User: What surface does this minibinder cover on its target, a bacterial GlcNAc-PI de-N-acetylase?

Target: MNILVVAAHADDEVLGVGGTILRHIQEGNRVTVAILSEGITSRRATRDEVGMEELERLKNDARQAAEILGSPEIRFFDLPDNRFDGLDLLDIVKPIESLIEEIQPELVYTHFFGDLNIDHVLTARAVLTACRPLPEASVRRILAFEVPSATGWGFPNQPFVPTVFVDVSLTLPAKLKAMEAYRSEIRPYPHPRAVRAIDERARTWGTQVGMAAAEPFVLIRELVP

Starting binder: GEEEKEEASKILKKALKKYAKEQKKEGKKVTAYSMLRFLQRRAPDFTIADYAKIINKDPLKYLSKDEKSEKGYTALVKAAQ

Co-folded model of the target and the binder:
Amino acid sequence: MNILVVAAHADDEVLGVGGTILRHIQEGNRVTVAILSEGITSRRATRDEVGMEELERLKNDARQAAEILGSPEIRFFDLPDNRFDGLDLLDIVKPIESLIEEIQPELVYTHFFGDLNIDHVLTARAVLTACRPLPEASVRRILAFEVPSATGWGFPNQPFVPTVFVDVSLTLPAKLKAMEAYRSEIRPYPHPRAVRAIDERARTWGTQVGMAAAEPFVLIRELVP
Amino acid sequence: GEEEKEEASKILKKALKKYAKEQKKEGKKVTAYSMLRFLQRRAPDFTIADYAKIINKDPLKYLSKDEKSEKGYTALVKAAQ
């Protein structure tokens, strides 16, 4: 089947879905990852040769992570990093709609809306809007992933309470290596995004449901024709 | 020990080949994931590298002709090195 992962920022796709992406590919599915933010230009007053070099390194790290995860297709977009709230919602929705029309995905992964990062929240809303269940819609299932250090640090009345668990015990080593490919994003333990912390979190989720390791999701919508 | 593990690996390889043949005869898809899961259920204390040694060239010939499943297997083996 065709599967789309919509992530606001580079590395969100690995943090939330990395083990599951590789598993889908091992099961013979086509996976496309959309990374909406350009990643660096919001940190700099101007684009210069050094800033463009850093942007290309981030994209190359994303391609290396994708290769480790079984070579899903990656689509880079250029939405302003950490400034999605400065856009009209339609500026986020329309590129996602175009991608959905091209790919015709049956399964979509995106951010959980209960999140500290406004780009994650707006991405979640934009994906739901783009996935309206109209008669000709391809999307049958929408799953929301967590991102450590952002999801669950939101308001207490919006907790991440997963209802779908994917066994990633076979693919967790690849997820951890893919995180290490994002060299500028490596954090020391006990940071929630430290490689050791990511490993511990997957194993902790797994044991709640009788798996050695799991990636958790919230089921947003499922259509059973 | 290592001798016990090597003997268990030979038994698992034979069982995997039989599994793949039976799935194919029944018209069922054999993917990289299904082979790895078969081994995991029978030898959960083995590493990914151990499973990769068992799967090698012979079991791969029973994979459904699916480039993505083969890419997924290759990616896993690289990650286990």
């Amino acid at each position: 089947m065709n599967i789309l992962v919509v992530a606001a920022h580079a590395d969100d796709e690995v943090l939330g879905v990395g083990g599951t992406i590789l598993r889908h590919i091992q099961e013979g599915n086509r996976v496309t990852v959309a990374i909406l933010s350009e990643g660096i230009t919001s940190r700099r007053a101007t684009r210069d040769e050094v800033g463009m070099e850093e942007l290309e390194r981030l994209k190359n790290d994303a391609r290396q992570a994708a290769e480790i995860l079984g070579s899903p297709e990656i689509r880079f977009f250029d939405l302003p990093d950490n400034r999605f709230d400065g856009l009209d919602l339609l500026d986020i929705v329309k590129p996602i709609e175009s991608l959905i029309e091209e790919i015709q995905p049956e399964l979509v992964y995106t951010h959980f809306f209960g999140d500290l990062n406004i780009d994650h929240v707006l991405t979640a809303r934009a994906v739901l809007t783009a996935c309206r269940p109209l008669p000709e819609a391809s999307v049958r299932r929408i799953l929301a992933f967590e991102v450590p250090s952002a999801t669950g640090w939101g308001f207490p009345n919006q907790p991440f309470v997963p209802t779908v668990f994917v066994d990633v015990s076979l693919t967790l080593p690849a997820k951890l290596k893919a995180m290490e490919a994002y060299r500028s994003e490596i954090r020391p333990y006990p940071h929630p995004r430290a490689v050791r912390a990511i490993d511990e979190r997957a194993r902790t989720w797994g044991t709640q449901v009788g798996m050695a390791a799991a990636e958790p999701f919230v089921l947003i919508r499922e259509l059973v024709p | 020990g290592e001798e016990e593990k090597e003997e268990a690996s030979k038994i698992l390889k034979k069982a995997l080949k039989k599994y793949a043949k039976e799935q194919k005869k029944e018209g069922k898809k054999v993917t990289a994931y299904s082979m790895l899961r078969f081994l995991q259920r029978r030898a959960p204390d083995f590493t990914i590298a151990d499973y990769a040694k068992i799967i090698n060239k012979d079991p791969l010939k029973y994979l459904s002709k699916d480039e993505k499943s083969e890419k997924g297997y290759t990616a896993l083996v690289k990650a286990a090195q």

Expert: It covers the target's helix around Leu22 to Glu27 and a neighboring stretch from Asp167 to Ala174. The binder's Tyr33 lies against both, while its Leu36, Gln40, Ile48, Tyr51 and Leu76 gather around the target's Leu170. The structures here are computed, so every effect on binding is a prediction, not a measurement.

User: Taking that as the baseline, is the binder predicted to be weaker or stronger with A79V?

Expert: Much weaker. Ala79, in the binder's fifth helix, rests against the target's Ala174. With valine, no reliable bound arrangement emerges, which suggests that a branched side chain fits poorly there.

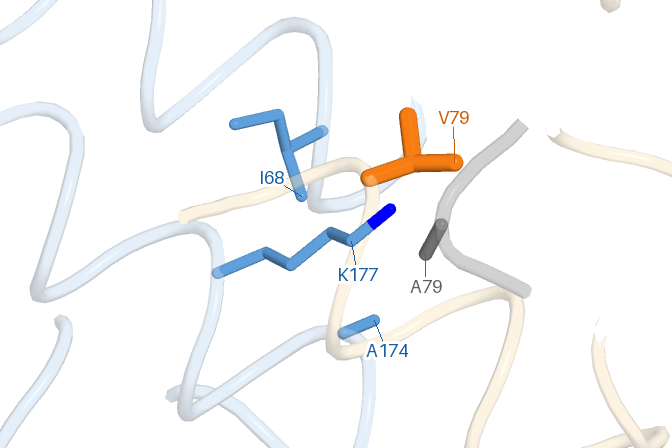
A79V laid onto the earlier pose near target Ile68, Ala174 and Lys177, with the old side chain gray, the new one orange and target residues blue. Each close-up shows one of several predicted models, with close polar atoms joined by dashes; a bond that most other predictions lack is treated as absent in the text.

User: Is the predicted effect of K68Y on affinity positive, negative, or null?

Expert: Positive, making this the baseline. Like lysine, the fifth-helix tyrosine lies against the target's Gly28, Asn29 and Arg30, and removing a positive charge beside that arginine may help. The binder's Lys78 gains a salt bridge to target Glu67, though its Ser69 loses hydrogen bonds to the target backbone and its Leu36 leaves target Leu170.

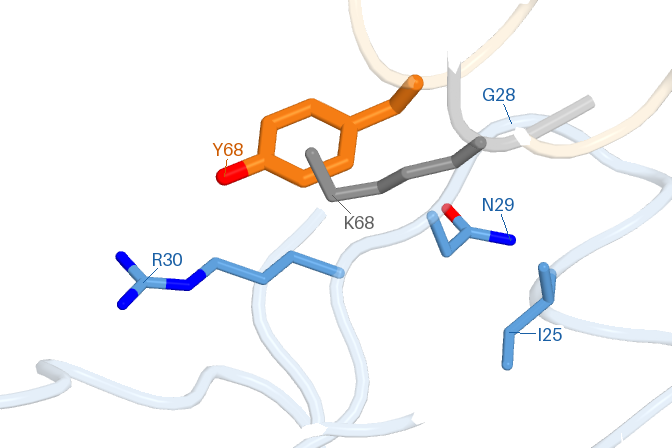
K68Y with target Ile25, Gly28, Asn29 and Arg30.

User: What's the expected effect of P59I+L76N on binding?

Expert: Positive, and both carry forward. Position 59, in the fourth helix, makes no lasting target contact either way. Leu76 only grazes the target's Gln26 in the baseline, whereas Asn76 meets target Leu22 and hydrogen-bonds to the Leu170 backbone. The binder's Ser69 bonds return as its Lys78 bridge goes. Asparagine is the likelier contributor, but this variant cannot separate the replacements.

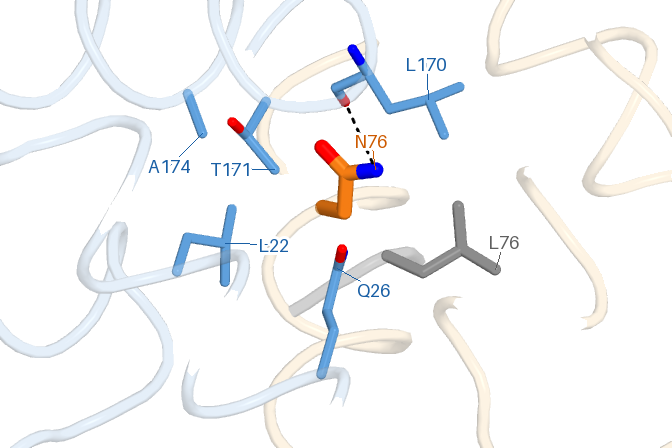
L76N, with the old binder laid onto the new pose, near target Leu22, Gln26 and Leu170.

User: Weaker or stronger in the predictions: the binder with G72A?

Expert: Much weaker. Gly72, in the fifth helix, skims the target surface, and alanine's methyl presses against target Ile25 and Gln26. The binder's Tyr68 loses target Gly28, and its Ser69 loses the backbone bond to Ile25. In this baseline, the methyl may nudge the helix out of position.

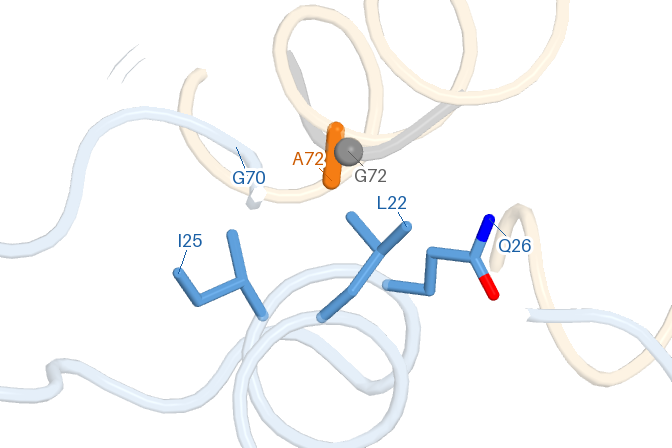
G72A with target Leu22, Ile25, Gln26 and Gly70.

User: Does R37E+A49E+N76L have a positive, negative, or null effect on predicted affinity?

Expert: Negative. Arg37, in the second helix, forms a salt bridge with the target's Asp167, which a like-charged glutamate cannot keep. Leu76 gives up asparagine's bond to the target backbone, and the binder's Ser69 bonds go too. Position 49, in the third helix, stays off the target. Any of the lost bonds could matter.

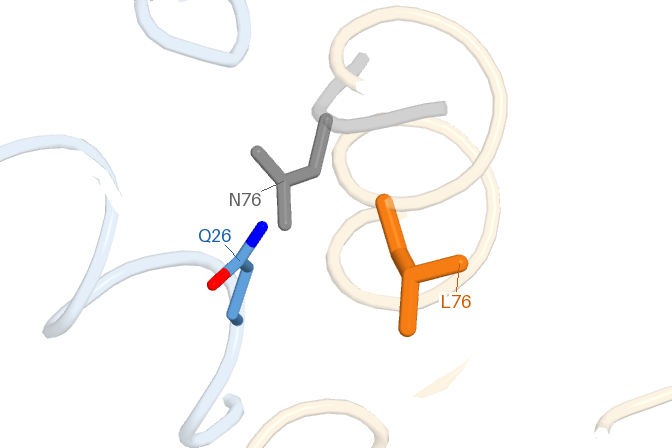
N76L, with the old binder laid onto the new pose, beside target Gln26.

User: How is Y33H+S69F+A79K predicted to affect binding?

Expert: Negatively, and severely, with no dependable complex. Histidine is shorter than the second-helix Tyr33, which hydrogen-bonds to the target's Arg23. Phenylalanine lacks Ser69's hydroxyl, and Lys79 brings bulk and positive charge near target Lys177. Each is a plausible cause.

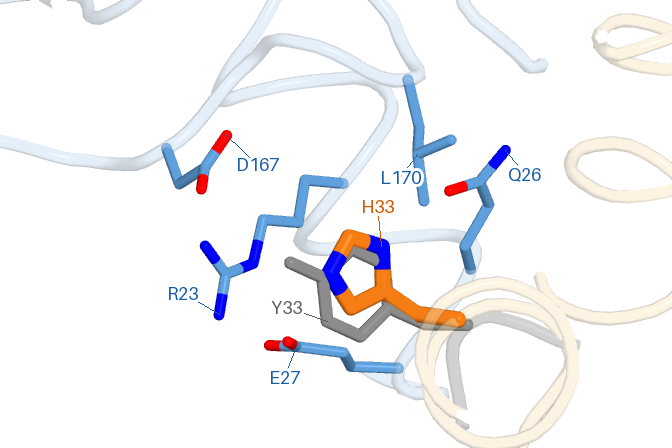
Y33H with target Arg23, Gln26, Glu27 and Leu170.

User: Should we expect weaker or stronger binding with A32V+Q81R?

Expert: Much weaker. Ala32, in the second helix, only brushes the target's Gln26, while valine leans on it and adds a backbone hydrogen bond. Arg81, at the binder's tip, bonds through its backbone to target Lys177, which glutamine hardly reaches. But the binder's Ser69 and Asn76 lose their bonds to the target backbone, so the new contacts may displace more useful ones.

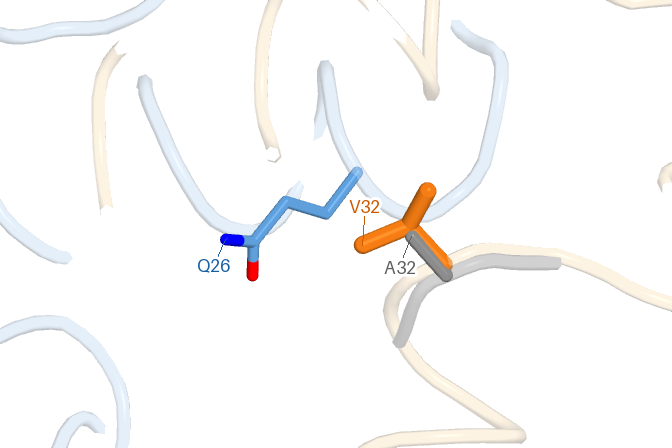
A32V beside target Gln26.

User: Is the computed effect of I48L+S69T+N76D on affinity positive, negative, or null?

Expert: Strongly negative, and the binder finds no convincing placement. Leucine reshapes the third helix's contact with the target's Leu170, and threonine adds a methyl where Ser69 approaches the target backbone. Aspartate, unlike Asn76, cannot donate a side-chain hydrogen bond to a backbone carbonyl. The changes look conservative, and their individual costs are unknown.

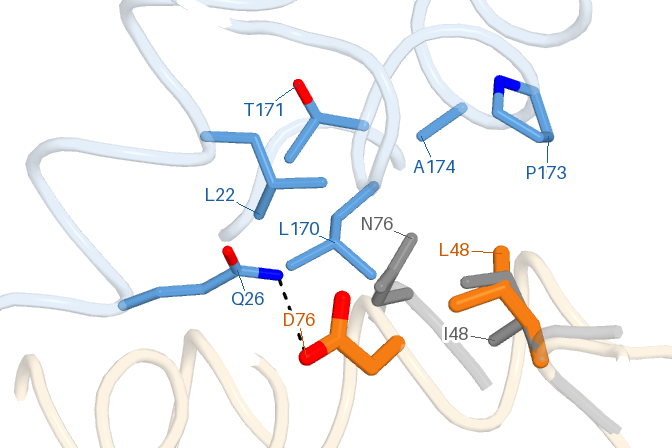
N76D and I48L with target Leu22, Gln26, Leu170 and Pro173.

User: What's the predicted effect of Y33H+Y68V+S69Q on binding?

Expert: Negative, by a wide margin, again without a trustworthy complex. The variant gives up the tyrosine spanning the target's Arg23 to Leu170, shrinks the one beside target Gly28 and Arg30, and lengthens the binder's Ser69. The earlier His33 variant also changes position 69, so neither position can be singled out.

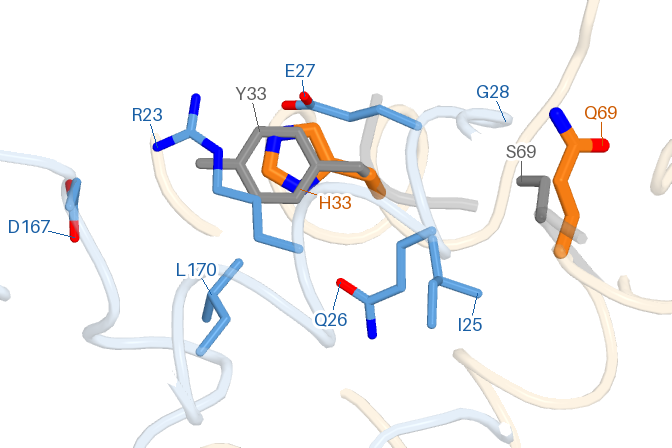
Y33H and S69Q with target Arg23, Ile25, Gln26, Glu27 and Leu170.

User: Is the binder modelled as weaker or stronger with K29S+Y68W+S69Y?

Expert: Much weaker. Trp68 spreads over the target's Ile25, Asn29, Arg30 and Pro72, but Tyr69 merely grazes Ile25, without serine's hydrogen bonds. The binder's Asn76 also loses target Leu22 and Leu170, and its loop position 29 loses a faint contact. Two adjacent large rings may pry the fifth helix from its seat.

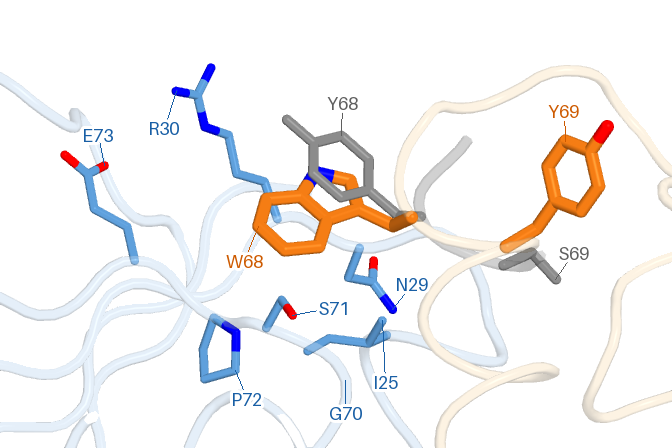
Y68W and S69Y with target Ile25, Asn29, Arg30 and Pro72.

User: Positive, negative, or null: the predicted effect of I11E+A32G+R37K on affinity?

Expert: Positive, giving a new baseline. Lys37 keeps arginine's salt bridge to the target's Asp167 and adds contact with target Leu170, a pairing that suits its charged tip and nonpolar stem. Gly32 drops alanine's light touch on target Gln26, the binder's Tyr33 loses a backbone bond there, and position 11 in the first helix stays off the target. The gain belongs to the set.

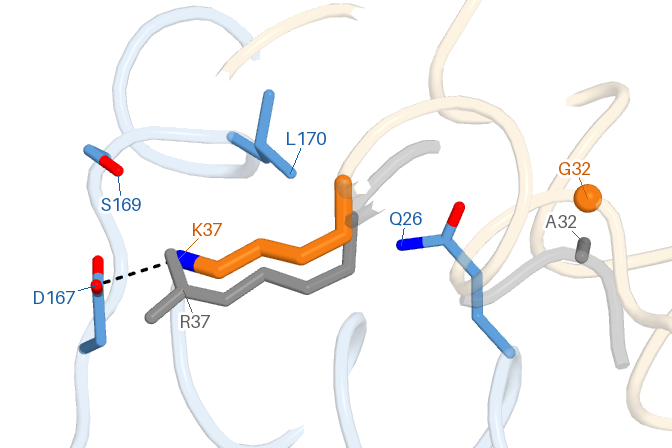
R37K and A32G with target Gln26, Asp167 and Leu170.

User: On this baseline, what's the expected effect of G72A on binding?

Expert: Negative, and large. Alanine again fills the space glycine leaves beside the target's Ile25 and Gln26. The binder's Ser69 loses its backbone bond to Ile25, and its Tyr68 pulls away from target Gly28 and Asn29, suggesting that the methyl and the ring compete over how the helix sits.

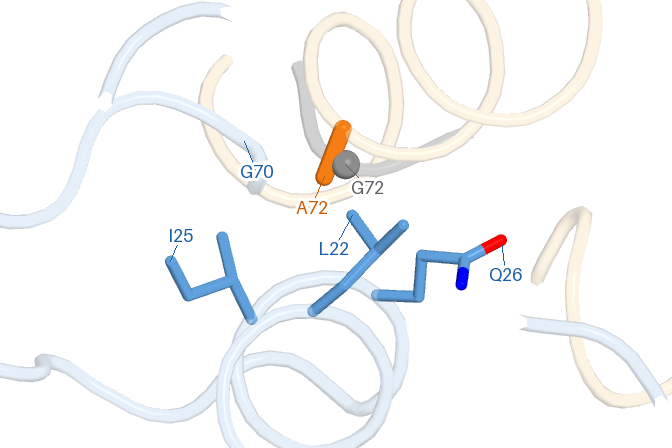
G72A with target Leu22, Ile25, Gln26 and Gly70.

User: Weaker or stronger, as predicted: the binder with K29H?

Expert: Neither, so the baseline stands. Neither residue keeps a target contact from this binder loop, which probably explains why the replacement matters so little.

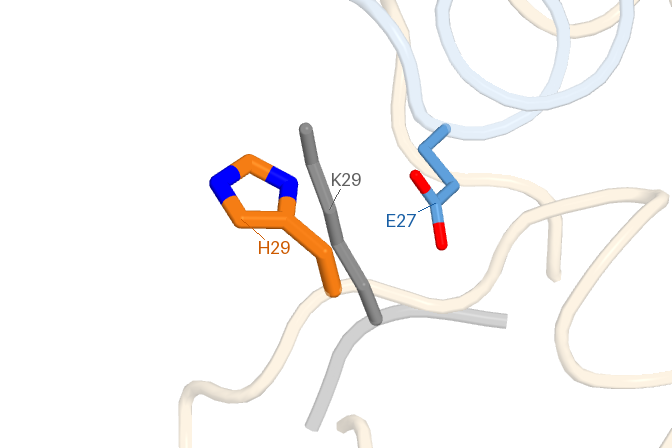
K29H near target Glu27.

User: Is the modelled effect of N76S on affinity positive, negative, or null?

Expert: Negative. In this baseline, Asn76 nestles against the target's Leu22 and hydrogen-bonds to both Gln26 and the Leu170 backbone. Serine only brushes Gln26. Polarity alone seems insufficient, and bridging the two target segments apparently takes the amide's reach.

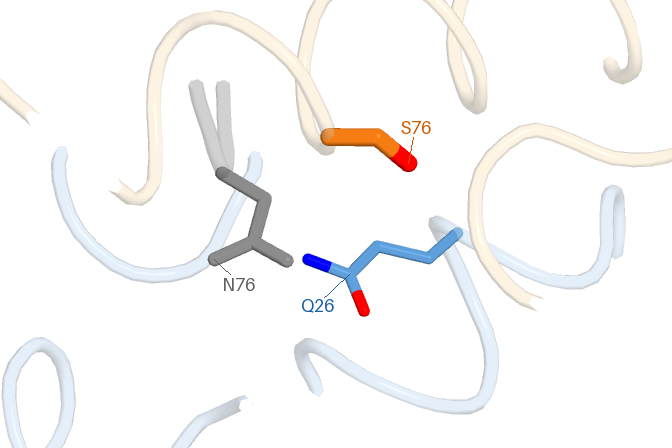
N76S, with the old binder laid onto the new pose, beside target Gln26.

User: What does A75R+A79I+Q81R do to predicted binding?

Expert: Harm, and a lot of it. Arg75, in the fifth helix, hydrogen-bonds to the target's Ser71 and Glu67 backbone, where alanine has little contact. Ile79 touches target Ile68, Ala174 and Lys177, but the backbone bonds from binder positions 79 and 81 to Lys177 disappear. Crowding at 79 would fit the valine result, though it is not isolated here.

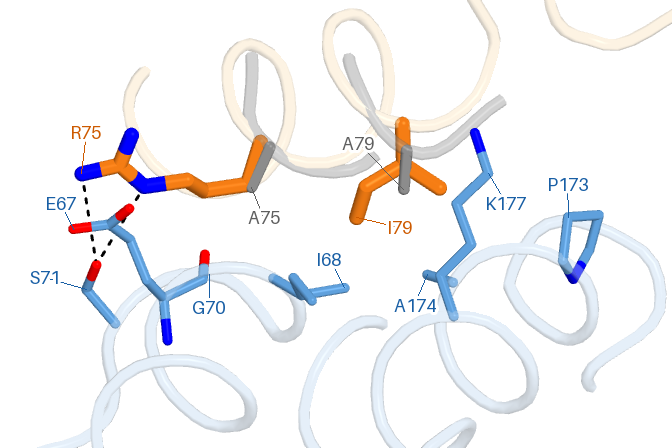
A79I and A75R with target Glu67, Ile68, Ser71, Ala174 and Lys177.

User: Is the binder expected to be weaker or stronger with A49E+Y68S+G72A?

Expert: Stronger, and this becomes the baseline. Ala72 settles against the target's Ile25 and Gln26, while Ser68 gives up tyrosine's contacts with target Gly28 to Arg30. Position 49 stays off the target. The binder's Ser69 still loses its bond to Ile25, so that loss alone cannot explain the earlier alanine results. Removing the ring may let the helix accommodate the methyl, although a contribution from Glu49 cannot be excluded.

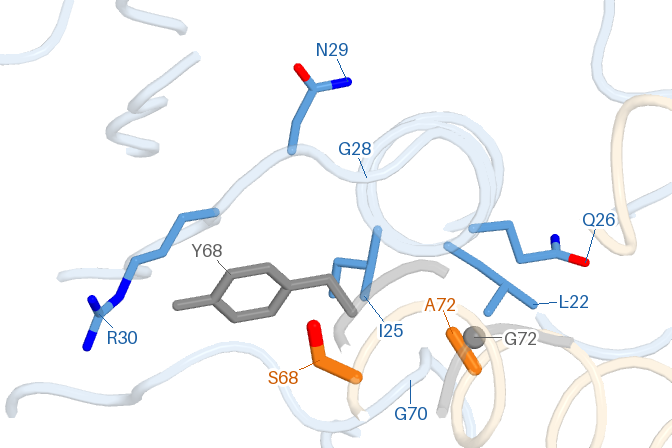
G72A and Y68S with target Ile25, Gln26, Gly28, Asn29 and Arg30.

User: Is the predicted effect of D66E+A72D on affinity positive, negative, or null?

Expert: Strongly negative, with no credible docked structure. The binder's Asp66 sits in a loop and scarcely reaches target Gly28. Aspartate at 72 would push a charge into alanine's snug spot against target Ile25 and Gln26, making it the likelier cause, though the two change together.

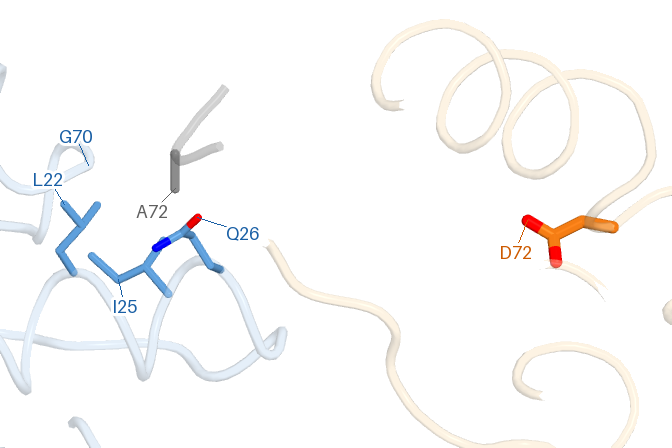
A72D laid onto the earlier pose near target Leu22, Ile25, Gln26 and Gly70.

User: Which design comes out best overall?

Expert: The one carrying I11E+A32G+R37K+A49E+P59I+Y68S+G72A+L76N, where the serine at 68 ultimately replaces the starting lysine. It is predicted to bind far better than the starting binder, with a confidently modelled interface.

Final binder: GEEEKEEASKELKKALKKYAKEQKKEGKKVTGYSMLKFLQRRAPDFTIEDYAKIINKDILKYLSKDESSEKAYTANVKAAQ

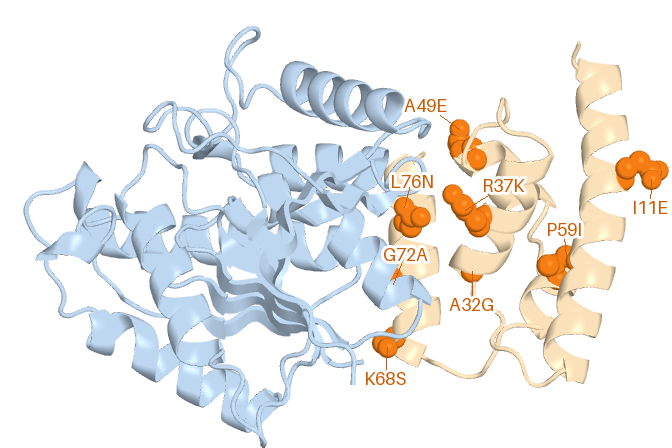
The final complex, with the target pale blue, the binder pale orange and side chains that differ from the start as orange spheres.

User: What does this target want from a binder?

Expert: The predictions favor surrounding the target's Leu170 with the binder's Tyr33, Leu36, Gln40, Ile48 and Tyr51, with Tyr33 also hydrogen-bonding to target Arg23 and Gln40 to target Ser169. They favor a positive side chain at binder position 37, facing target Asp167, and asparagine at 76, linking target Gln26 to the Leu170 backbone.

Elsewhere along the fifth helix, they favor small residues: serine at 69 against the target backbone and alanine at 79 against target Ala174. Positions 68 and 72 appear coupled, with tyrosine suiting glycine and serine suiting alanine. They disfavor Ala72 alongside Tyr68 and branching at 79. From combined replacements only, they also caution against larger residues at 69, histidine at 33, and acids at 37, 72 or 76. Extra contacts are not expected to help when they unseat the rest of the interface.